Interviewer: The binder covers a surface of strands and adjoining loops on a Shewanella phage head completion protein.

The target's sequence: MISAGQLRTPIYTMRPVQQRDEYGAETDIEYIRDKKLMARVKHINRNVNIDTGSREYLTDSVEIYCRYSSSLENMSLDYRILIKDKLYEIDTIQNQFYQNNAIVITATFNRE

The starting nanobody, numbered sequentially: QVQLVESGGALVQPGGSLRLSCAASGFTSSIYVARWYRQAPGKEREWVAGMSFGGNFTSYEDSVKGRFTISRDDARNTVYLQMNSLKPEDTAVYYCNVRGAEEYWGQGTQVTVSS

Modelled complex:
């Protein structure tokens, strides 16, 4: 059971919106704020060496613990999670305990 | 250059089992986010299963929960999808997706479940 006192970090679910120019042609995808949630965020600070032309990348991965809701459990993985000024890509959404009704979202932000 | 090669797709009877493999090469590190997708004829590609960095968390699309299991073997740099209790609606080309700093896709492996 996640206590309310542990859920201290505001996060936003971010919905993708396909943008179009004045002629109807698709352009960029923008992410708009969908829902604000209070969560417990655990940072997993791992360096990842990816052999993609000999560049090293720093990965900022998080585990986000929230109270259960069906909208979170069924959220599309093309949504993003905004924490402070970083837009994280969702990796997994897991109902951690049936009896405890908690959702864990894992998400990753990459920077060079 | 990073390359993903799926294997293990086959023709099986309903109720059967298969294990798909996704061998990743060109990495010097085995740490990545791994996912499986599938695409049935005439349908859009859909997410099936995912695994976080380190493999501590997994998630599954509702129709496969309890039947499919994603796993990984870091020594072999390979991701697996164990598929049990297969149904005709599981028929699709299955794609491996790996994301670190960049995102990579395999070419796919065909799974056919027919009575």
């Amino acid at each position: 059971m996640i206590s309310a006192g542990q859920l201290r970090t505001p996060i936003y679910t971010m919905r993708p919106v396909q943008q179009r120019d004045e002629y109807g042609a698709e352009t960029d995808i923008e992410y708009i704020r969908d829902k604000k949630l209070m969560a417990r965020v655990k940072h997993i600070n791992r360096n990842v060496n990816i052999d993609t032309g000999s560049r090293e990348y720093l990965t900022d991965s998080v585990e986000i613990y929230c109270r259960y809701s069906s909208s979170l459990e069924n959220m599309s993985l093309d949504y993003r999670i905004l924490i402070k000024d970083k837009l994280y890509e969702i990796d997994t959404i897991q109902n951690q305990f049936y009896q405890n009704n908690a959702i864990v979202i894992t998400a990753t932000f990459n920077r060079e | 250059q990073v390359q993903l090669v799926e294997s293990g797709g086959a023709l099986v009877q309903p109720g059967g089992s298969l294990r798909l493999s996704c061998a990743a090469s060109g990495f010097t590190s085995s740490i990545y986010v791994a996912r499986w997708y599938r695409q049935a004829p005439g349908k859009e590609r859909e997410w099936v299963a995912g695994m976080s960095f380190g493999g501590n968390f997994t998630s599954y699309e509702d129709s496969v929960k309890g039947r499919f299991t994603i796993s990984r073997d870091d020594a072999r740099n390979t991701v697996y999808l164990q598929m049990n209790s297969l149904k005709p609606e599981d028929t699709a080309v299955y794609y491996c997706n790996v994301r670190g700093a960049e995102e990579y896709w395999g070419q796919g492996t065909q799974v056919t479940v027919s009575s």

How should we read the outcomes?

Designer: Structures and binding effects alike are computed, with no experimental test. Each round is compared with the parent, the best design so far.

Interviewer: First comes G26R+R99L+G100I. The binder's Gly26 grazes the target's Asp51, while in CDR3 Arg99 forms salt bridges with Glu89 and Asp91, and Gly100's backbone hydrogen-bonds to Asn110. True or false: predicted binding falls below the parent's.

Designer: True, and no reliable pose emerges. Leucine cannot pair with those acids, a plausible cause, though the replacements aren't separated.

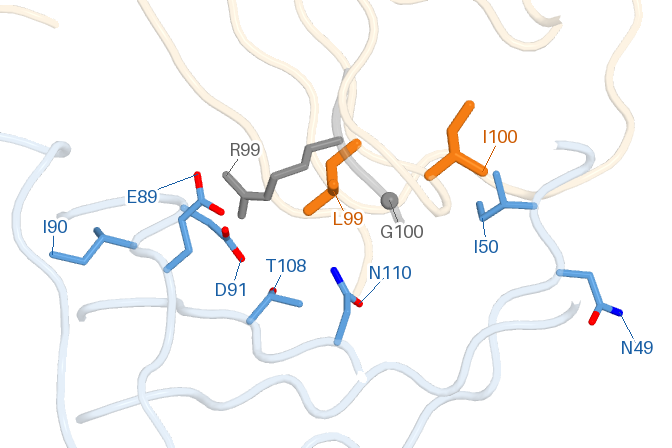
R99L and G100I overlaid on the parent's pose near Glu89, Asp91 and Asn110, with old side chains gray, new ones orange and target residues blue. Throughout, dashed lines are the polar contacts of just the one model drawn; the text goes by what most predictions agree on, which may be fewer bonds.

Interviewer: In CDR1, Ile31 only brushes the target's Arg46. Verdict on I31T?

Designer: Predicted to be beneficial, so it enters the parent. Thr31 makes no lasting target contact, leaving the gain unexplained, though a small polar residue may suit an exposed position.

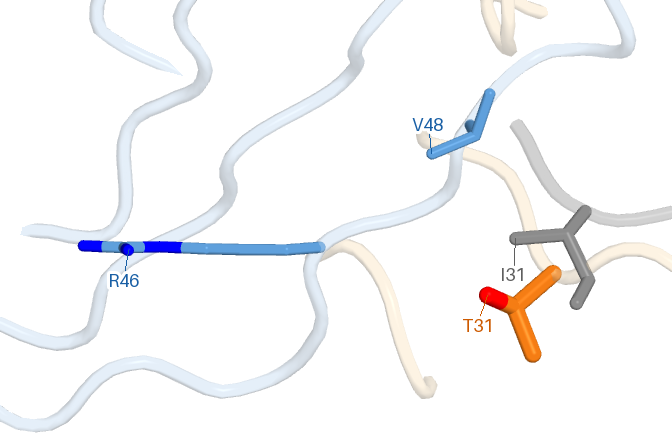
I31T beside the target's Arg46 and Val48.

Interviewer: The binder's Val33 rests on Asp91, Ser52 on Thr106, and Phe57 across Glu63, Gln94, Val104 and Thr106. Should I expect V33T+S52L+F57H to boost binding?

Designer: No, expect a steep decline, with no dependable placement. Leucine may crowd Thr106, or the smaller, more polar histidine may cover Phe57's patch poorly.

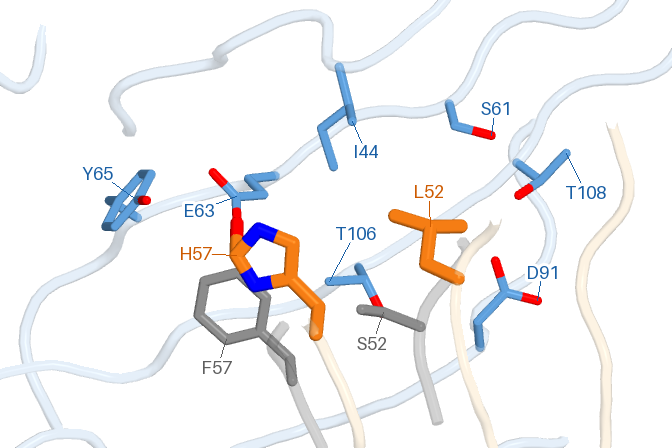
F57H and S52L near the target's Glu63, Asp91 and Thr106.

Interviewer: The binder's Met51 skims Thr92, Gly54 has no stable contact, and Gly100 now just brushes Thr59 and Asn110. What happens with M51L+G54T+G100S?

Designer: Predicted binding improves, and all three carry forward. Leu51 still skims Thr92, Thr54 lies against Ile44, and Ser100's backbone hydrogen-bonds to Asn110. Either new contact could contribute.

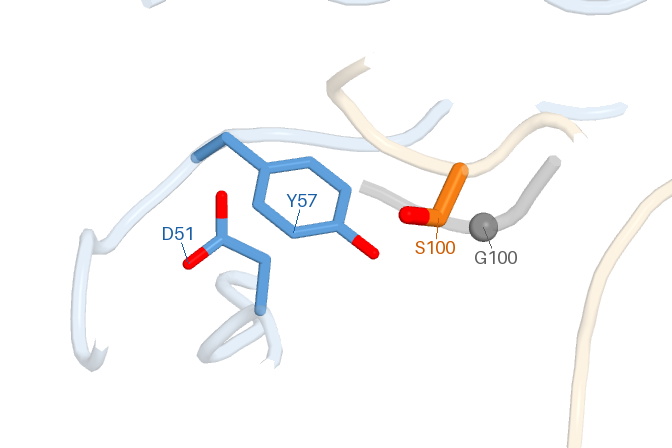
G100S with the target's Asp51 and Tyr57.

Interviewer: Take L51N, at that light CDR2 contact with the target's Thr92. Better, worse or the same?

Designer: About the same in the prediction, so leucine stays. Asparagine grazes Thr92 too, suggesting that this position contributes little directly.

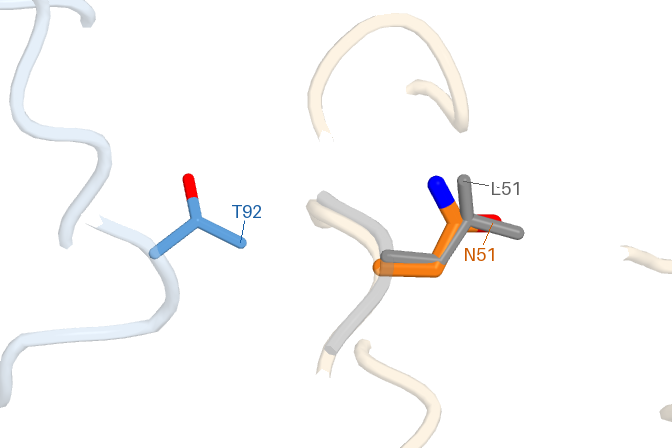
L51N beside the target's Thr92.

Interviewer: The binder's Ser52 sits against Thr106, Ser59 against Thr92 and Ile93, and Ser100's backbone bonds to Asn110. Does S52G+S59H+S100N impair binding?

Designer: Yes, the model predicts so. His59 adds contact with Leu77 and a hydrogen bond to Ile93's backbone, but Gly52 and Asn100 touch the target only lightly, and Arg35 loses its salt bridge to Glu89. Those losses probably outweigh the gains.

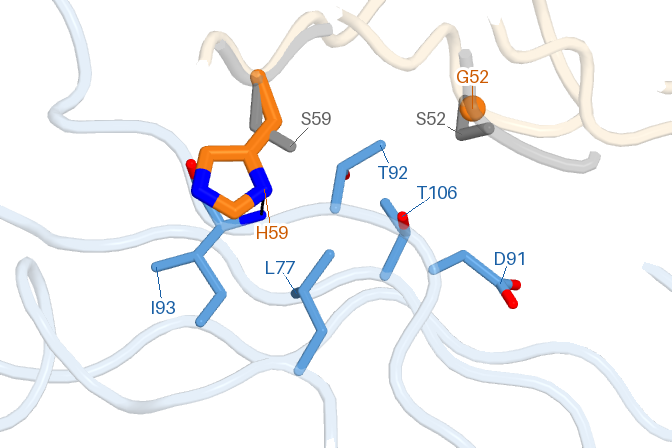
S59H and S52G near the target's Leu77, Thr92, Ile93 and Thr106.

Interviewer: R35Y changes the CDR1 arginine that pairs with the target's Glu89. True or false: predicted binding drops.

Designer: True, sharply, and the pose becomes uncertain. With only this replacement made, the likely lesson is that an uncharged ring cannot substitute for arginine beside that acid.

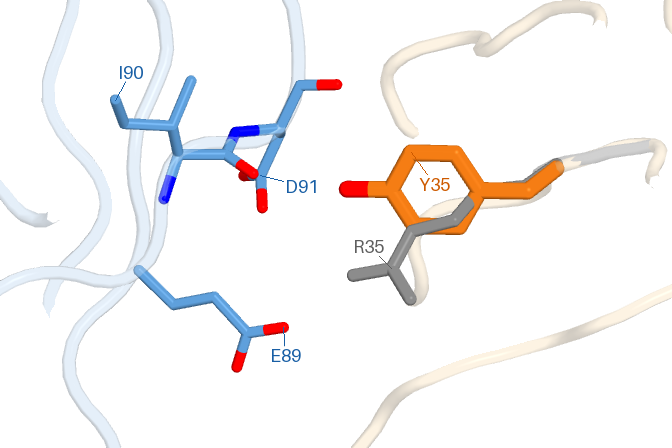
R35Y overlaid on the parent's pose near the target's Glu89 and Asp91.

Interviewer: The binder's Phe53 lies against Asn45, Thr59 and Ser61. Its Glu102 forms a salt bridge with Arg55 but also sits near the like-charged Asp51. Verdict on F53M+E102D?

Designer: Strongly beneficial by prediction, making this the parent. The pose shifts: Met53 rests on Thr59, and Asp102 keeps the Arg55 bridge without the close approach to Asp51. The backbones of Gln1 and Gly26 now hydrogen-bond to Asp51, and Thr28's to Asn49. The shorter acid may ease repulsion and let CDR1 settle, though flexible methionine could equally permit the shift.

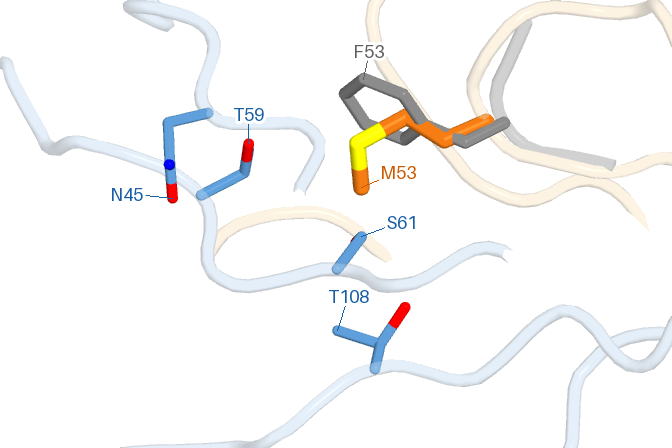
F53M near the target's Asn45, Thr59 and Ser61.

Interviewer: Ser52, in CDR2, still contacts the target's Thr106. Should I expect S52Y to boost binding?

Designer: No, expect a large decline and no trustworthy pose. There is probably too little room for a ring. The earlier leucine fits that reading, while glycine loosened the contact, although both came with other replacements.

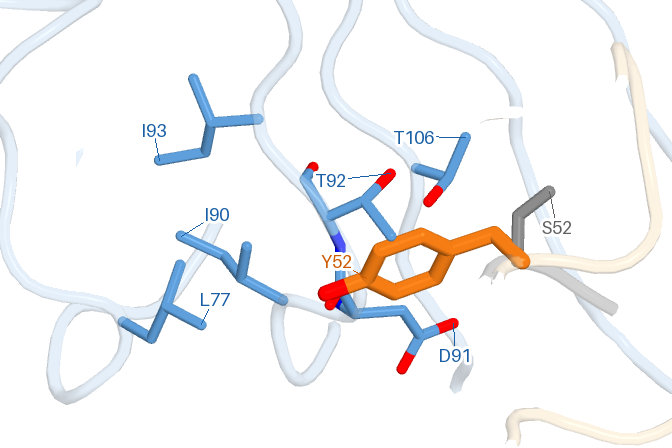
S52Y overlaid on the parent's pose near the target's Asp91, Thr92 and Thr106.

Interviewer: The binder's Thr28 bonds to Asn49's backbone through both its backbone and its hydroxyl. Arg99 pairs with Glu89 and hydrogen-bonds to Asn110. What happens with T28I+R99Y?

Designer: Predicted binding gets much weaker, without a settled pose. Isoleucine lacks the hydroxyl and tyrosine the charge; either loss could be responsible.

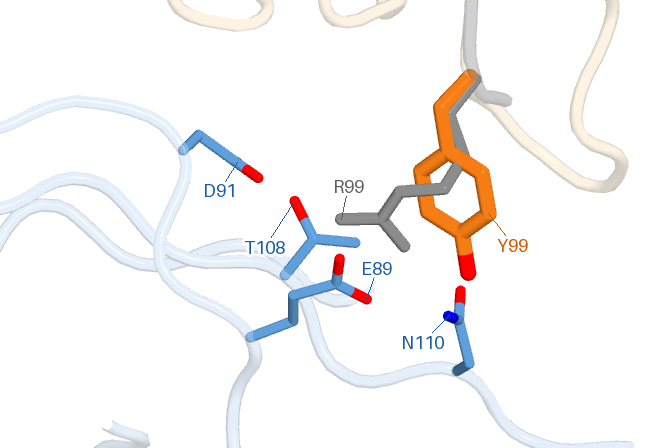
R99Y overlaid on the parent's pose near the target's Glu89, Asp91 and Asn110.

Interviewer: Tyr104, at the end of CDR3, only grazes the target's Ile50. Is Y104E better, worse or the same?

Designer: Far worse, as modelled. Glu104 has no persistent contact. Met53 and Ser100 pick up contacts, but the backbone bonds from Gln1, Gly26 and Thr28 disappear. Perhaps the ring supports that arrangement, or added negative charge is unwelcome near Asp51.

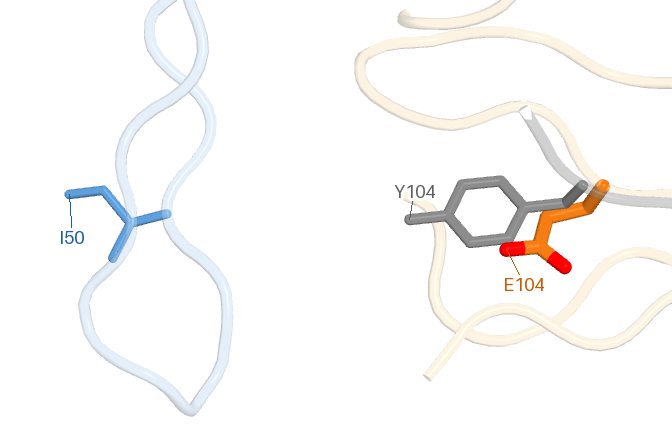
Y104E beside the target's Ile50.

Interviewer: The binder's Thr31 now rests on Val48, and Thr54 brushes Ile44, Arg46 and Glu63. Ser59 lies against Thr92 and Ile93, bonding to the latter's backbone. Does T31L+T54R+S59P impair binding?

Designer: Yes, severely in the prediction, with no clear docking position. Proline removes the hydroxyl and constrains the backbone, arginine could repel Arg46, and leucine adds bulk. Their effects cannot be disentangled.

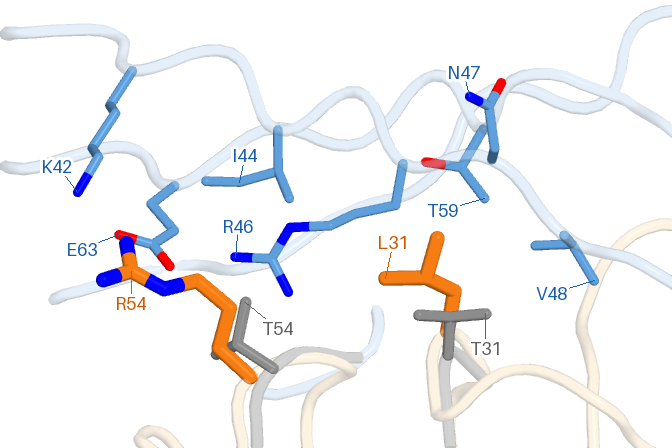
T54R and T31L overlaid on the parent's pose near the target's Ile44, Arg46, Val48 and Glu63.

Interviewer: In CDR1, Gly26 bonds backbone to backbone with Asp51, Ser29 has no regular contact, and Arg35 pairs with Glu89. True or false: G26R+S29T+R35T lowers predicted binding.

Designer: True, by a wide margin, and the pose is unresolved. Losing Arg35's charge may be enough, as R35Y suggests, though replacing the flexible glycine could also matter.

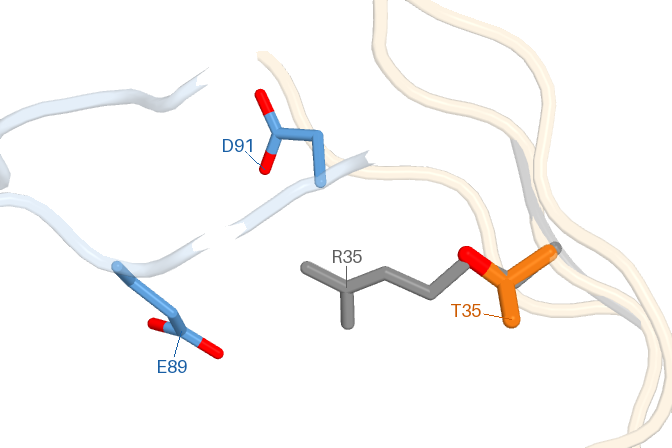
R35T overlaid on the parent's pose near the target's Glu89 and Asp91.

Interviewer: The binder's Thr28 holds Asn49's backbone, and Phe57 covers the patch around Val104. Verdict on T28V+F57Y?

Designer: Predicted to be very detrimental. Tyr57 gains a hydrogen bond to the target's Tyr65 but leaves Gln94. Val28 rests on Asp51 instead of bonding to Asn49, and Gln1 and Gly26 lose their bonds to Asp51. Valine resembles threonine without the hydroxyl, so I suspect that loss, without clearing the tyrosine.

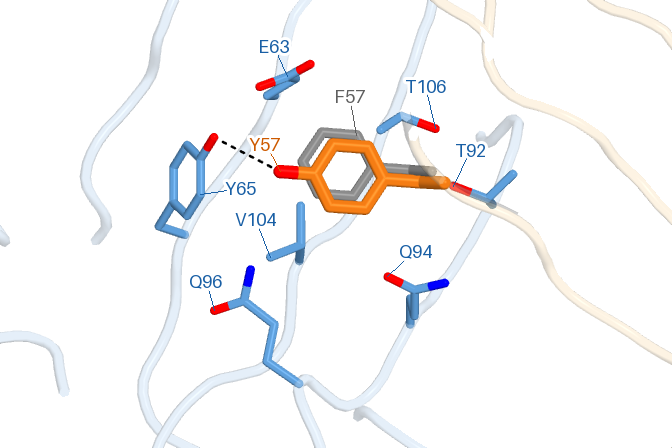
F57Y near the target's Glu63, Tyr65, Gln94 and Val104.

Interviewer: In CDR1, Phe27 lies against Ile50, beside Thr28's bonds to Asn49. Should I expect F27V+T28L to boost binding?

Designer: No, expect a decline. Val27 contacts Asp51 instead, Leu28 has no consistent partner, and Gly26's backbone bond goes. Both the hydrophobic contact and the hydroxyl may help align this loop.

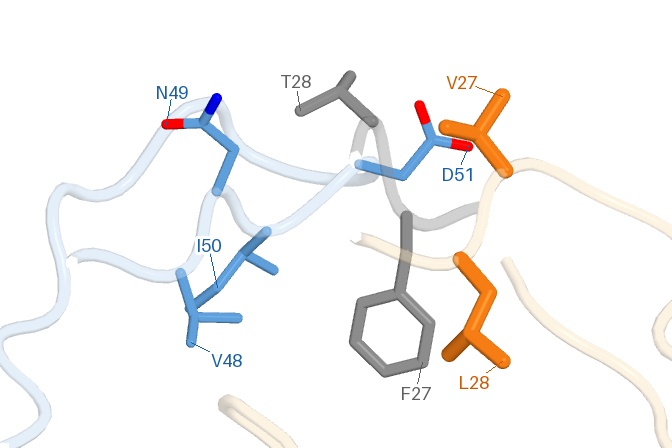
F27V and T28L near the target's Asn49, Ile50 and Asp51.

Interviewer: The binder's Val33 sits on Asp91, and Thr54 lightly touches Ile44, Arg46 and Glu63. What happens with V33A+T54G?

Designer: Computed binding weakens greatly. Ala33 still meets Asp91, and Gly54 just brushes Arg46. Despite some added packing elsewhere, Thr58 loses a hydrogen bond to Gln94, Asp102 loses its bridge to Arg55, and the binder's Glu103 nears the like-charged Glu89. The smaller residues may let the binder settle less favorably.

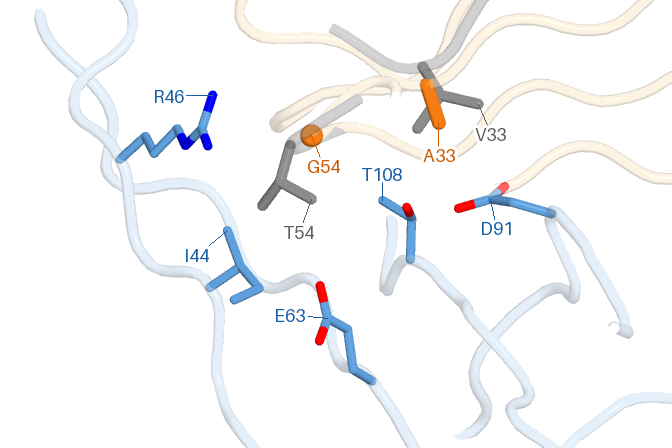
V33A and T54G near the target's Ile44, Arg46 and Asp91.

Interviewer: Which design comes out best overall?

Designer: The one carrying I31T+M51L+F53M+G54T+G100S+E102D. It is predicted to bind far better than the start, with moderate confidence in its interface.

Its sequence: QVQLVESGGALVQPGGSLRLSCAASGFTSSTYVARWYRQAPGKEREWVAGLSMTGNFTSYEDSVKGRFTISRDDARNTVYLQMNSLKPEDTAVYYCNVRSADEYWGQGTQVTVSS

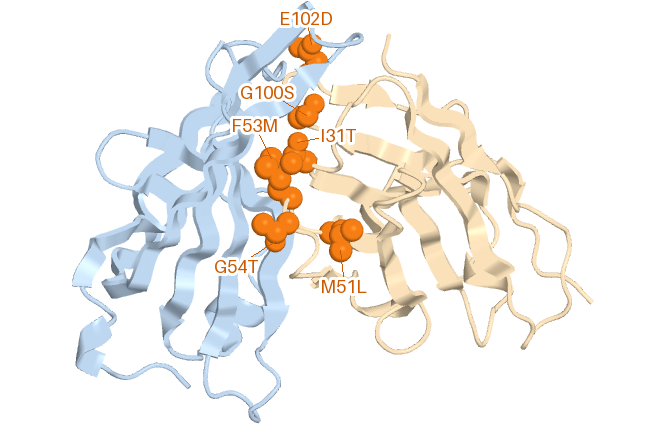
The final complex, with the target pale blue, the binder pale orange and side chains that differ from the start as orange spheres.

Interviewer: What does this target want from a binder?

Designer: The predictions favor matched charges: arginines at binder positions 35 and 99 facing Glu89, and a short acid at 102 facing Arg55 while avoiding Asp51. They favor backbone bonds from Gln1, Gly26 and Thr28 to the target's Asn49–Asp51 stretch, with a hydroxyl at 28, Phe27 against Ile50, a small threonine at 31, and Tyr104 retained.

At the center, they favor Val33 on Asp91 and, in CDR2, a small Ser52 against Thr106, Met53 on Thr59, threonine at 54, Phe57 over the Val104 patch, and Thr58 and Ser59 hydrogen-bonding to Gln94 and Ile93. Position 51 appears tolerant.

The clearest things to avoid, each seen alone, are tyrosine at 35 or 52 and glutamate at 104. Hydrophobic replacements at 28 and uncharged ones at 99 also accompany predicted losses, though only in combinations.